# A minibinder against the helix and strand edge of leucine-responsive regulatory protein

An arginine projects from a helix of leucine-responsive regulatory protein, offering a partner both a charged tip and a long aliphatic stem. Methionine, tyrosine and leucine side chains surround it, and a β-strand runs alongside. This site is the target of an 82-residue minibinder.

Target sequence: MRTNTQTKRELDKIDRNILRILQADGRISFTELGEKVGLSTTPCTERVRRLEREGIIMGYNARLNPQHLKGSLLVFVEISLDYKSGDTFEEFRRAVLKLPHVLECHLVSGDFDYLVKARISEMASYRKLLGDILLKLPHVRESKSYIVMEEVKESLTLPIPD

Starting binder: DDYDNVDENIDFLFPLSFTLRPDGEPGKYIMEVVAQNMSDLVYMAVMKFIKDFAEDNGLTVQEVDYEYDPETDIGTWIVYLR

The two are predicted to dock like this:
């Protein structure tokens, strides 16, 4: 007996090409997208809608320049907690989700617990971020922060395997 | 393009790292600041950052231990806050 047959919703070559093009230009028309992948508009549209329904395409967003939106300074913060239990991690998680300048927070392997990515506008907001992390987040034993001096590469593009 | 404060603030705090931790007792903290490419302006900018951080968070600077390594051009502050 076959074990649980997964629905064969694996990406075919055309699906992968659609995804490559959409990552580069999410506003491309379905007519133009079809031309690039060798489909007429209707079958191209159906493939995109299927990729959306299946959650492979999670959404479409404008990519904003933080230099124009008070986010010009990129900061990474390493955070270590002083006691590590399920309750400790959950309390920390709930608190960090409320910090609006925090863009990412990851529980990591290694010699600290969380890696935080934040964007701030100036040194006054940097001082506030550091104060909030040390004094207002629960269970923080130590934090170490780094201002990014140069953003050499930041990409939202996922590699799409052949 | 903003050069109006080049001599006092943001351009002179880079590159820096900040380590913050409690000092074993409630209400006491230690800040470690490491800066490269030291100059009088970097020193003064870091001291201003320390003072402003303490004021912003209702803390008082108790002691600042500063050390400069001329071989690496690295300055290190150990700051005791209460």
């Amino acid at each position: 007996m076959r074990t649980n047959t997964q629905t064969k919703r694996e990406l075919d070559k055309i699906d992968r090409n659609i995804l490559r093009i959409l990552q580069a230009d999410g506003r491309i028309s379905f007519t133009e997208l079809g031309e690039k992948v060798g489909l007429s508009t209707t079958p191209c549209t159906e493939r995109v809608r299927r990729l959306e329904r299946e959650g492979i395409i999670m959404g479409y967003n404008a990519r904003l320049n933080p230099q124009h939106l008070k986010g010009s300074l990129l900061v990474f913060v390493e955070i270590s907690l002083d006691y590590k239990s399920g309750d400790t991690f959950e309390e920390f998680r709930r608190a960090v989700l409320k910090l609006p300048h925090v863009l990412e927070c990851h529980l990591v392997s290694g010699d600290f617990d969380y890696l935080v990515k934040a964007r701030i506008s100036e040194m006054a907001s940097y001082r506030k971020l550091l104060g909030d992390i040390l004094l207002k987040l629960p269970h923080v034993r130590e934090s170490k922060s780094y201002i990014v001096m140069e953003e050499v590469k930041e990409s939202l593009t996922l590699p799409i395997p052949d | 393009d903003d050069y109006d404060n080049v001599d006092e603030n943001i351009d002179f705090l880079f590159p820096l790292s900040f380590t913050l931790r409690p000092d074993g007792e409630p209400g006491k903290y230690i800040m470690e600041v490491v800066a490269q490419n030291m100059s009088d302006l970097v020193y003064m900018a870091v001291m201003k950052f320390i003072k402003d951080f303490a004021e912003d968070n209702g803390l008082t600077v108790q002691e600042v231990d500063y050390e400069y390594d001329p071989e690496t051009d690295i300055g290190t502050w150990i700051v005791y806050l209460r």

In the starting model, the binder's first strand pairs with target Ser143 and Ser145. Its second helix lies across the arginine, target Arg127, and its first helix meets target Met123 and Met149.

All structures and outcomes here are computed, with a prediction standing in for an assay. Each candidate is compared with its parent, the best design so far, and its changes are carried forward only if it ranks higher.

## The paired strand and its flanking helices

When Leu20Tyr + Phe53Gln is introduced into the parent, predicted binding is weakened. Binder Tyr20 keeps the leucine's contacts with target Leu130 and Leu134 and its backbone bond to Ser143. Binder Gln53 still touches target Arg127 and hydrogen-bonds to its backbone, but gives up Leu130 and Gly131. Lost nonpolar packing is a plausible cause, although neither change is isolated.

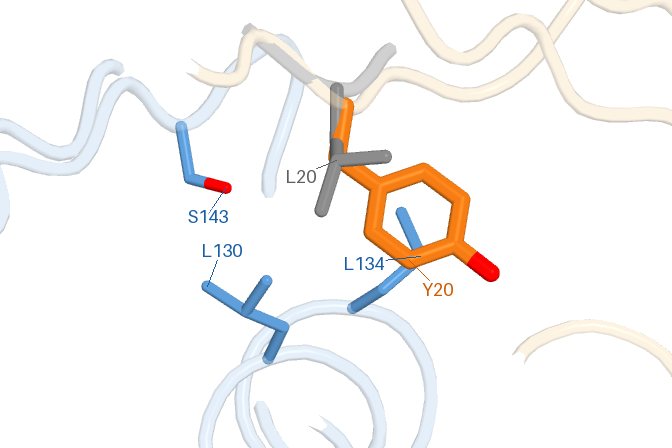
Leu20Tyr, with the old side chain gray and the new one orange, beside target Leu130, Leu134 and Ser143 in blue. Only one of the repeated predictions is pictured each time, with dashes for its possible hydrogen bonds; only those that persist from model to model count as bonds in the text.

The computed verdict on Phe18Tyr + Arg21Ala is unchanged binding. Either ring at binder position 18 rests on target Tyr126 and Leu130, and the tyrosine variant adds a backbone hydrogen bond to Ser145. Binder Ala21 still meets target Glu142, suggesting that the arginine's charge is dispensable.

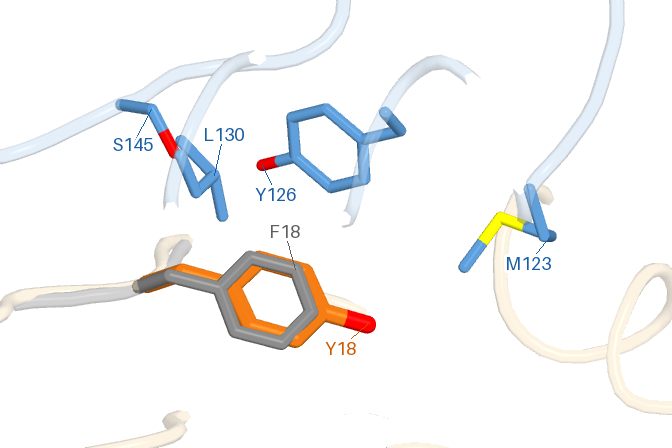
Phe18Tyr among target Met123, Tyr126, Leu130 and Ser145.

In silico, the affinity of Phe14His + Phe49Leu declines relative to the parent. Binder position 14 stays against target Met149. At binder position 49, leucine retains target Met123 and Arg127 but no longer reaches Tyr126, which may account for part of the decline.

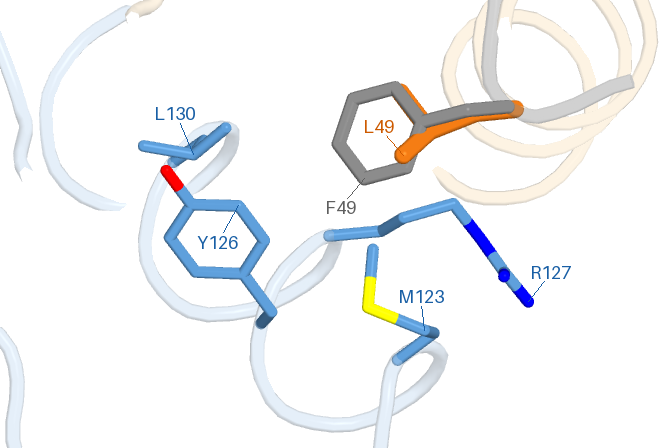
Phe49Leu facing target Met123, Tyr126, Arg127 and Leu130.

With Ile10Phe in the parent, modelled binding is left essentially unchanged. The larger side chain trades target Met123 for Leu73, and one nonpolar contact apparently serves as well as the other.

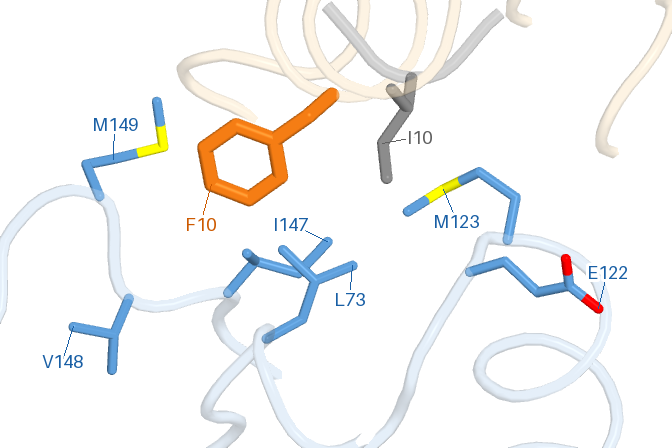
Ile10Phe near target Leu73, Met123, Ile147 and Met149.

The prediction for Leu13Phe + Phe53Glu is greatly reduced binding. In the parent, Leu13 touches target Met123, while Phe53 covers target Arg127, Leu130 and Gly131. The candidate cannot be placed reliably, so its contacts are unknown. Burying a carboxylate where the ring lay would probably be costly.

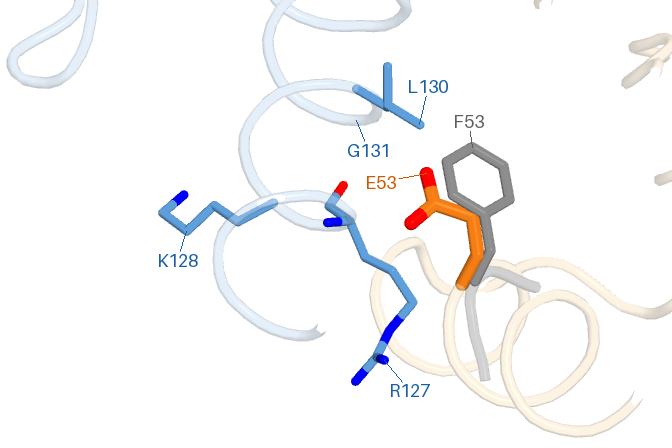
Phe53Glu with target Arg127, Lys128, Leu130 and Gly131.

The computed affinity of Leu20Ile + Arg21Glu falls below the parent's. Binder Ile20 keeps target Leu134 but loses Leu130 and the backbone bond to Ser143, and binder Phe18 leaves target Tyr126. Binder position 21 exchanges contact with target Glu142 for a salt bridge to Arg141. The new ion pair seems not to compensate for a less well seated strand.

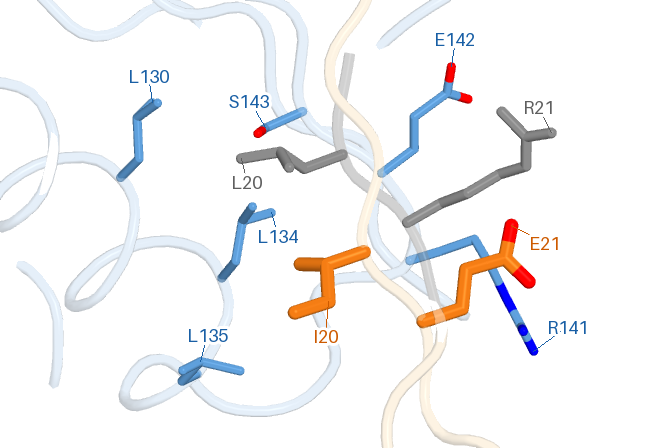
Leu20Ile + Arg21Glu beside target Leu130, Leu134, Arg141, Glu142 and Ser143.

Introducing Thr19Gln + Asn57Ile weakens predicted binding. Binder Gln19 adds a hydrogen bond to its existing partner, target Glu142, and binder Ser17 picks up target Lys144. Binder position 57 remains on target Leu135, but binder Tyr29 loses that contact. These mixed shifts do not clearly explain the result.

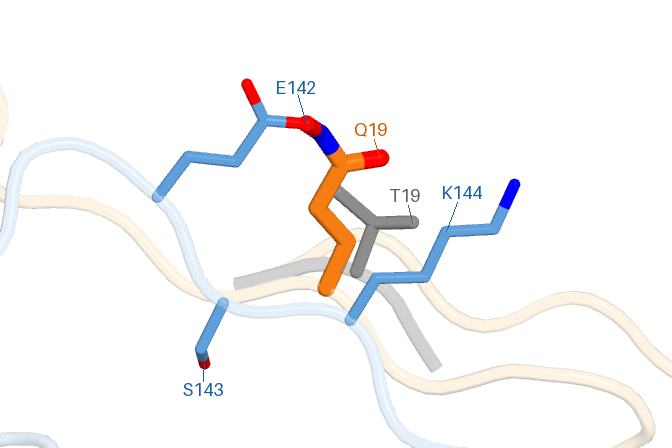
Thr19Gln alongside target Glu142, Ser143 and Lys144.

## The helical face and the rim

The modelled verdict on Ile10Ser + Phe14Leu is unchanged binding. The original residues touch target Met123 and Met149, respectively, whereas neither replacement holds a steady contact. Those two interactions appear to contribute little.

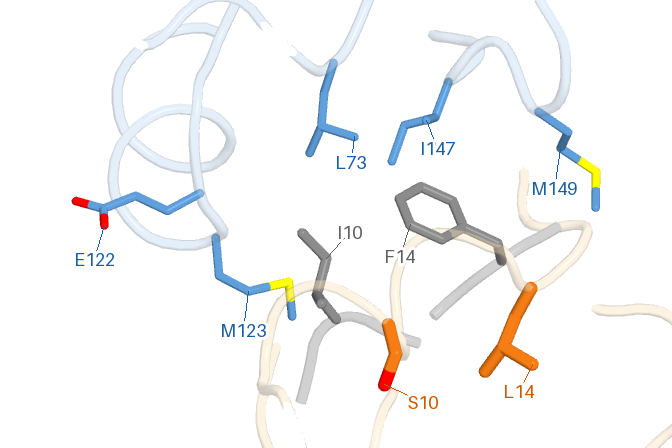
Ile10Ser + Phe14Leu near target Leu73, Met123 and Met149.

In silico, affinity drops far below the parent's with Thr19Gln + Phe53His. The parent uses these positions to meet target Glu142 and the patch formed by Arg127, Leu130 and Gly131, but no dependable arrangement emerges for the candidate. Histidine, though aromatic, may be too polar for that patch. The change at binder position 19 could also contribute.

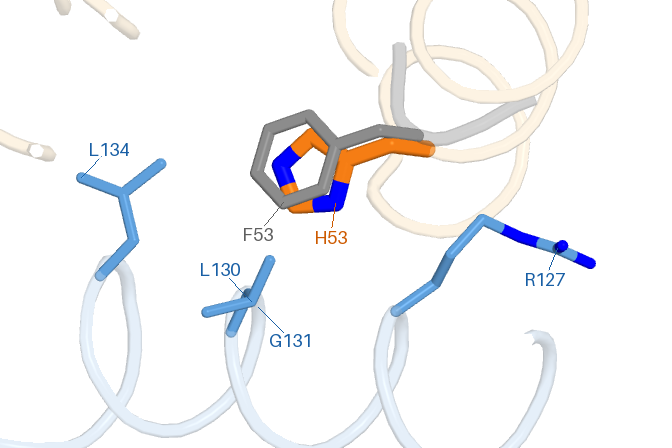
Phe53His with target Arg127, Leu130, Gly131 and Leu134.

When Phe53Asp alone is introduced, predicted binding is severely weakened. The complex is too uncertain to assign new contacts, but here the loss belongs to a single position. Although target Arg127 might seem to invite an acid, its stem forms a largely nonpolar surface with Leu130 and Gly131, which a short, charged side chain presumably cannot cover as the ring does.

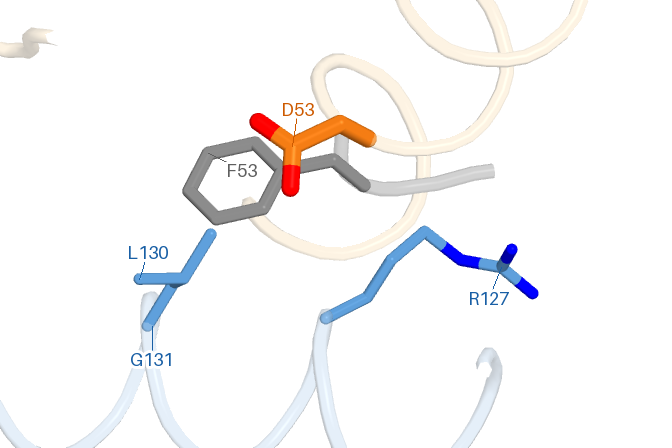
Phe53Asp with target Arg127, Leu130 and Gly131.

For Leu13Met + Ser17Asn, the prediction is unchanged binding. Binder position 13 lets go of target Met123, and binder position 17 shifts from target Tyr146 to Lys144. Neither original contact looks essential.

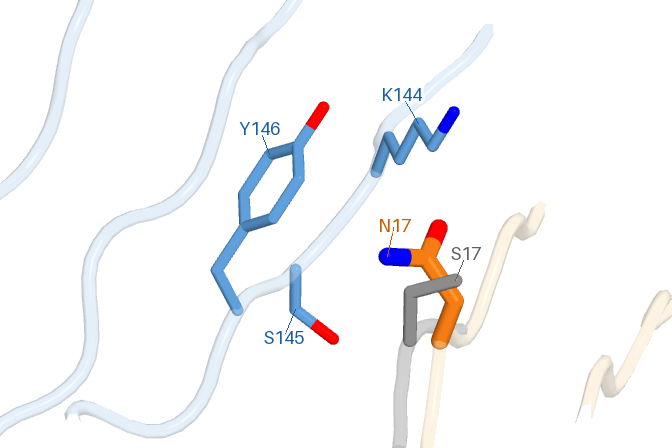
Ser17Asn beside target Lys144, Ser145 and Tyr146.

The modelled affinity of Arg21Gln + Phe53Arg declines steeply. No trustworthy structure shows what replaces the parent's contacts with target Glu142 and the target helix. Arginine at binder position 53 would bring a charge onto the nonpolar patch, next to the like charge of target Arg127, making it the likelier cause.

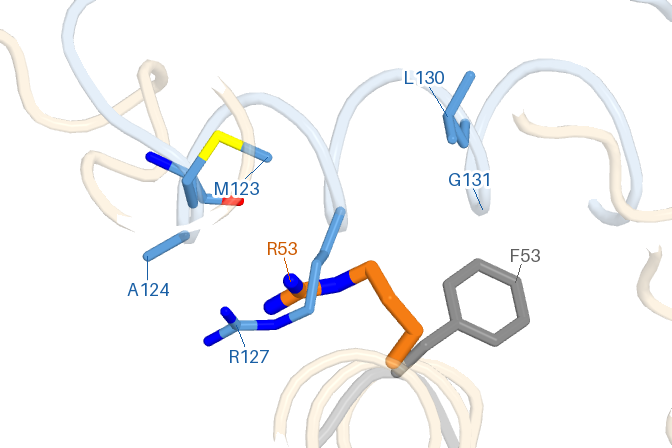
Phe53Arg laid onto the parent's pose, near target Met123, Arg127, Leu130 and Gly131.

Adding Arg21Tyr + Asp52Tyr to the parent leaves computed binding essentially as it was. The tyrosines keep their predecessors' partners, target Glu142 and Arg127, respectively. Binder Asn9 gains a hydrogen bond to the backbone of target Met123, and binder Thr19 reaches target Lys144, without evident net benefit.

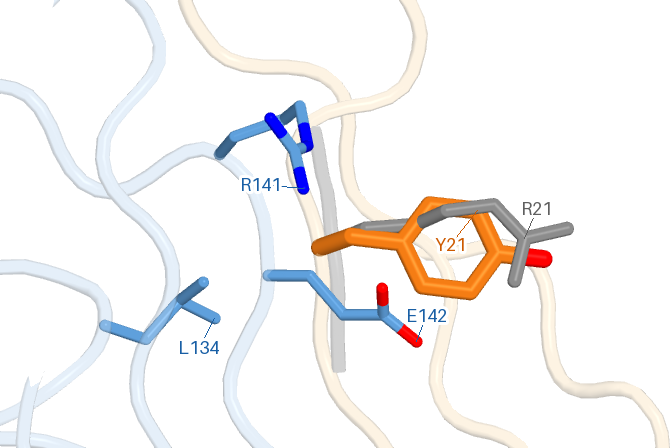
Arg21Tyr near target Leu134, Arg141 and Glu142.

The computed verdict on Tyr29Phe + Phe53Leu is unchanged binding. Without its hydroxyl, the ring at binder position 29 still lies against target Leu134 and Leu135. Binder Leu53 keeps target Arg127 and Leu130, while binder Asn57 takes over the contact with target Gly131. Set against the polar replacements, this suggests that position 53 needs hydrophobic bulk more than aromaticity.

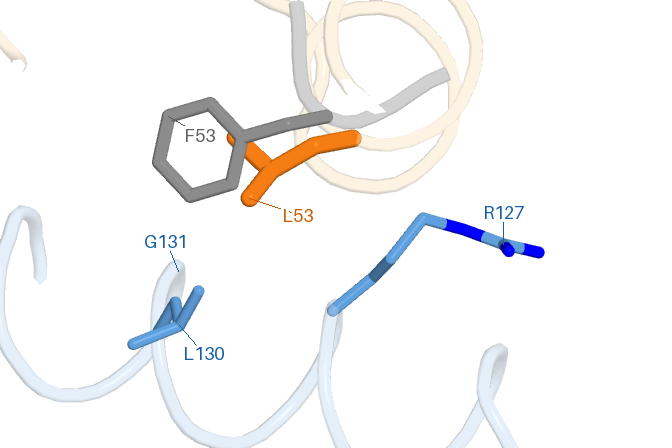
Phe53Leu against target Arg127, Leu130 and Gly131.

## From the first strand back to the first helix

In silico, the affinity of Phe18Val improves over the parent, which is still the starting design. Valine preserves the packing against target Tyr126 and Leu130 and the pairing with Ser145, and adds another backbone hydrogen bond to that serine. The Tyr18 candidate has this bond too without improving, so the bond is an incomplete explanation. A compact, β-branched residue may simply suit this strand better than either ring. Val18 is carried forward.

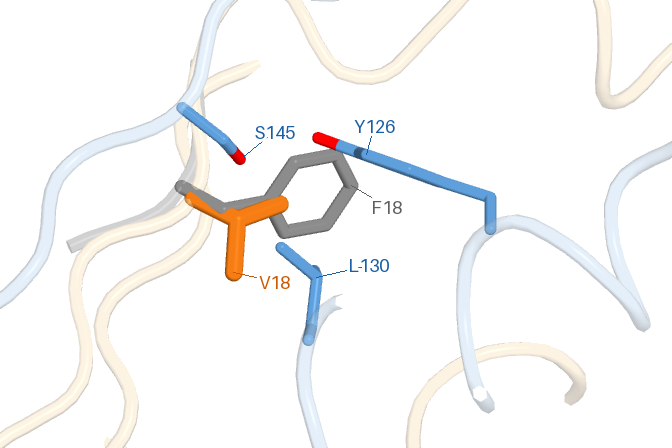
Phe18Val beside target Tyr126, Leu130 and Ser145.

When Asp11Leu + Leu13Asp is introduced into the Val18 parent, predicted binding is improved. Binder position 11 touches target Met123 before and after, and leucine is the more natural partner for methionine. Binder Leu13 has no lasting contact in this parent, and Asp13 only grazes target Met149. Nearby, binder Glu8 now meets target Met123 and forms a salt bridge with Arg127, while binder Asn9 hydrogen-bonds to the Met123 backbone. The first helix may present a better matched face, though neither change can be credited alone. Both are kept.

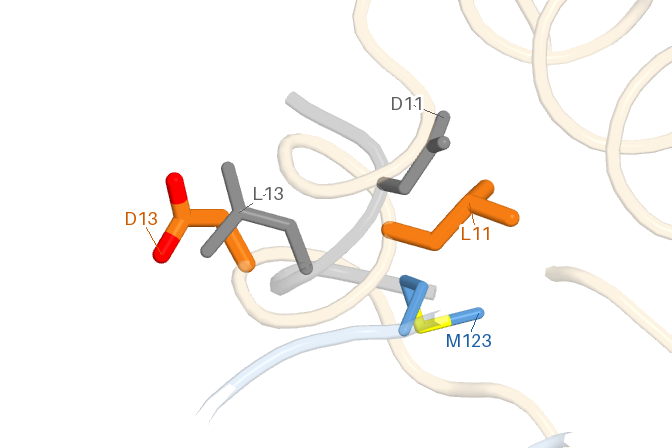
Asp11Leu + Leu13Asp with target Met123.

The prediction for Phe12Lys + Pro15Ile is improved binding. Binder Phe12 touches target Leu73, Ile120, Glu122, Met123 and Ile147, of which lysine retains only Leu73. In the binder's loop, Pro15 rests on target Met149, whereas isoleucine merely brushes Met123, Tyr126 and Met149. Binder Asn9 and Ser17 gain packing against target Met123 and Lys144, respectively. The contacts do not readily explain the improvement, though replacing proline may let the loop relax. Both changes are carried forward.

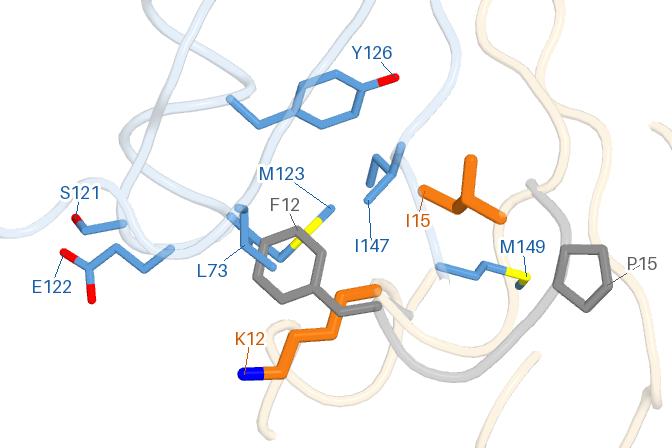
Phe12Lys + Pro15Ile among target Leu73, Glu122, Met123, Tyr126, Ile147 and Met149.

## The interface as a whole

The best design carries Asp11Leu + Phe12Lys + Leu13Asp + Pro15Ile + Phe18Val. Its predicted binding is far better than that of the start, and its interface is modelled with confidence.

Final binder: DDYDNVDENILKDFILSVTLRPDGEPGKYIMEVVAQNMSDLVYMAVMKFIKDFAEDNGLTVQEVDYEYDPETDIGTWIVYLR

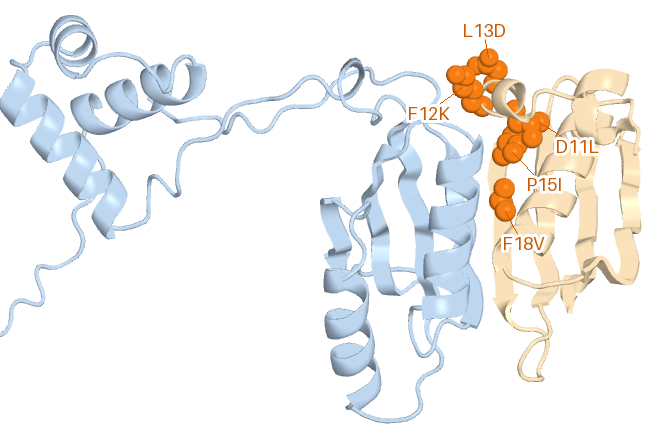
The final complex, with the target pale blue, the binder pale orange and the side chains that differ from the start as orange spheres.

The predictions favor a binder that pairs with the target strand at Ser143 and Ser145 while covering the adjacent helix with nonpolar side chains. On the binder's strand, they prefer valine at 18, against target Tyr126 and Leu130, and leucine at 20, against target Leu130 and Leu134. Binder position 53 needs a hydrophobic residue over target Arg127 and Leu130, either phenylalanine or, as tested alongside Phe29, leucine. Rings at binder positions 49 and 29 extend that cover toward target Tyr126 and Leu135.

In the binder's first helix, the favored arrangement sets Leu11 against target Met123 and Glu8 against target Arg127, whose charge also pairs with binder Asp56. Binder Lys12, Asp13 and Ile15 belong to this arrangement, but their individual roles are unresolved. Binder positions 10, 17, 21 and 52 appear more tolerant.

Above all, the predictions argue against polar or charged residues at binder position 53. Less firmly, because the evidence comes from paired changes, they discourage shrinking binder Phe49 or disturbing the packing and backbone pairing of binder Leu20.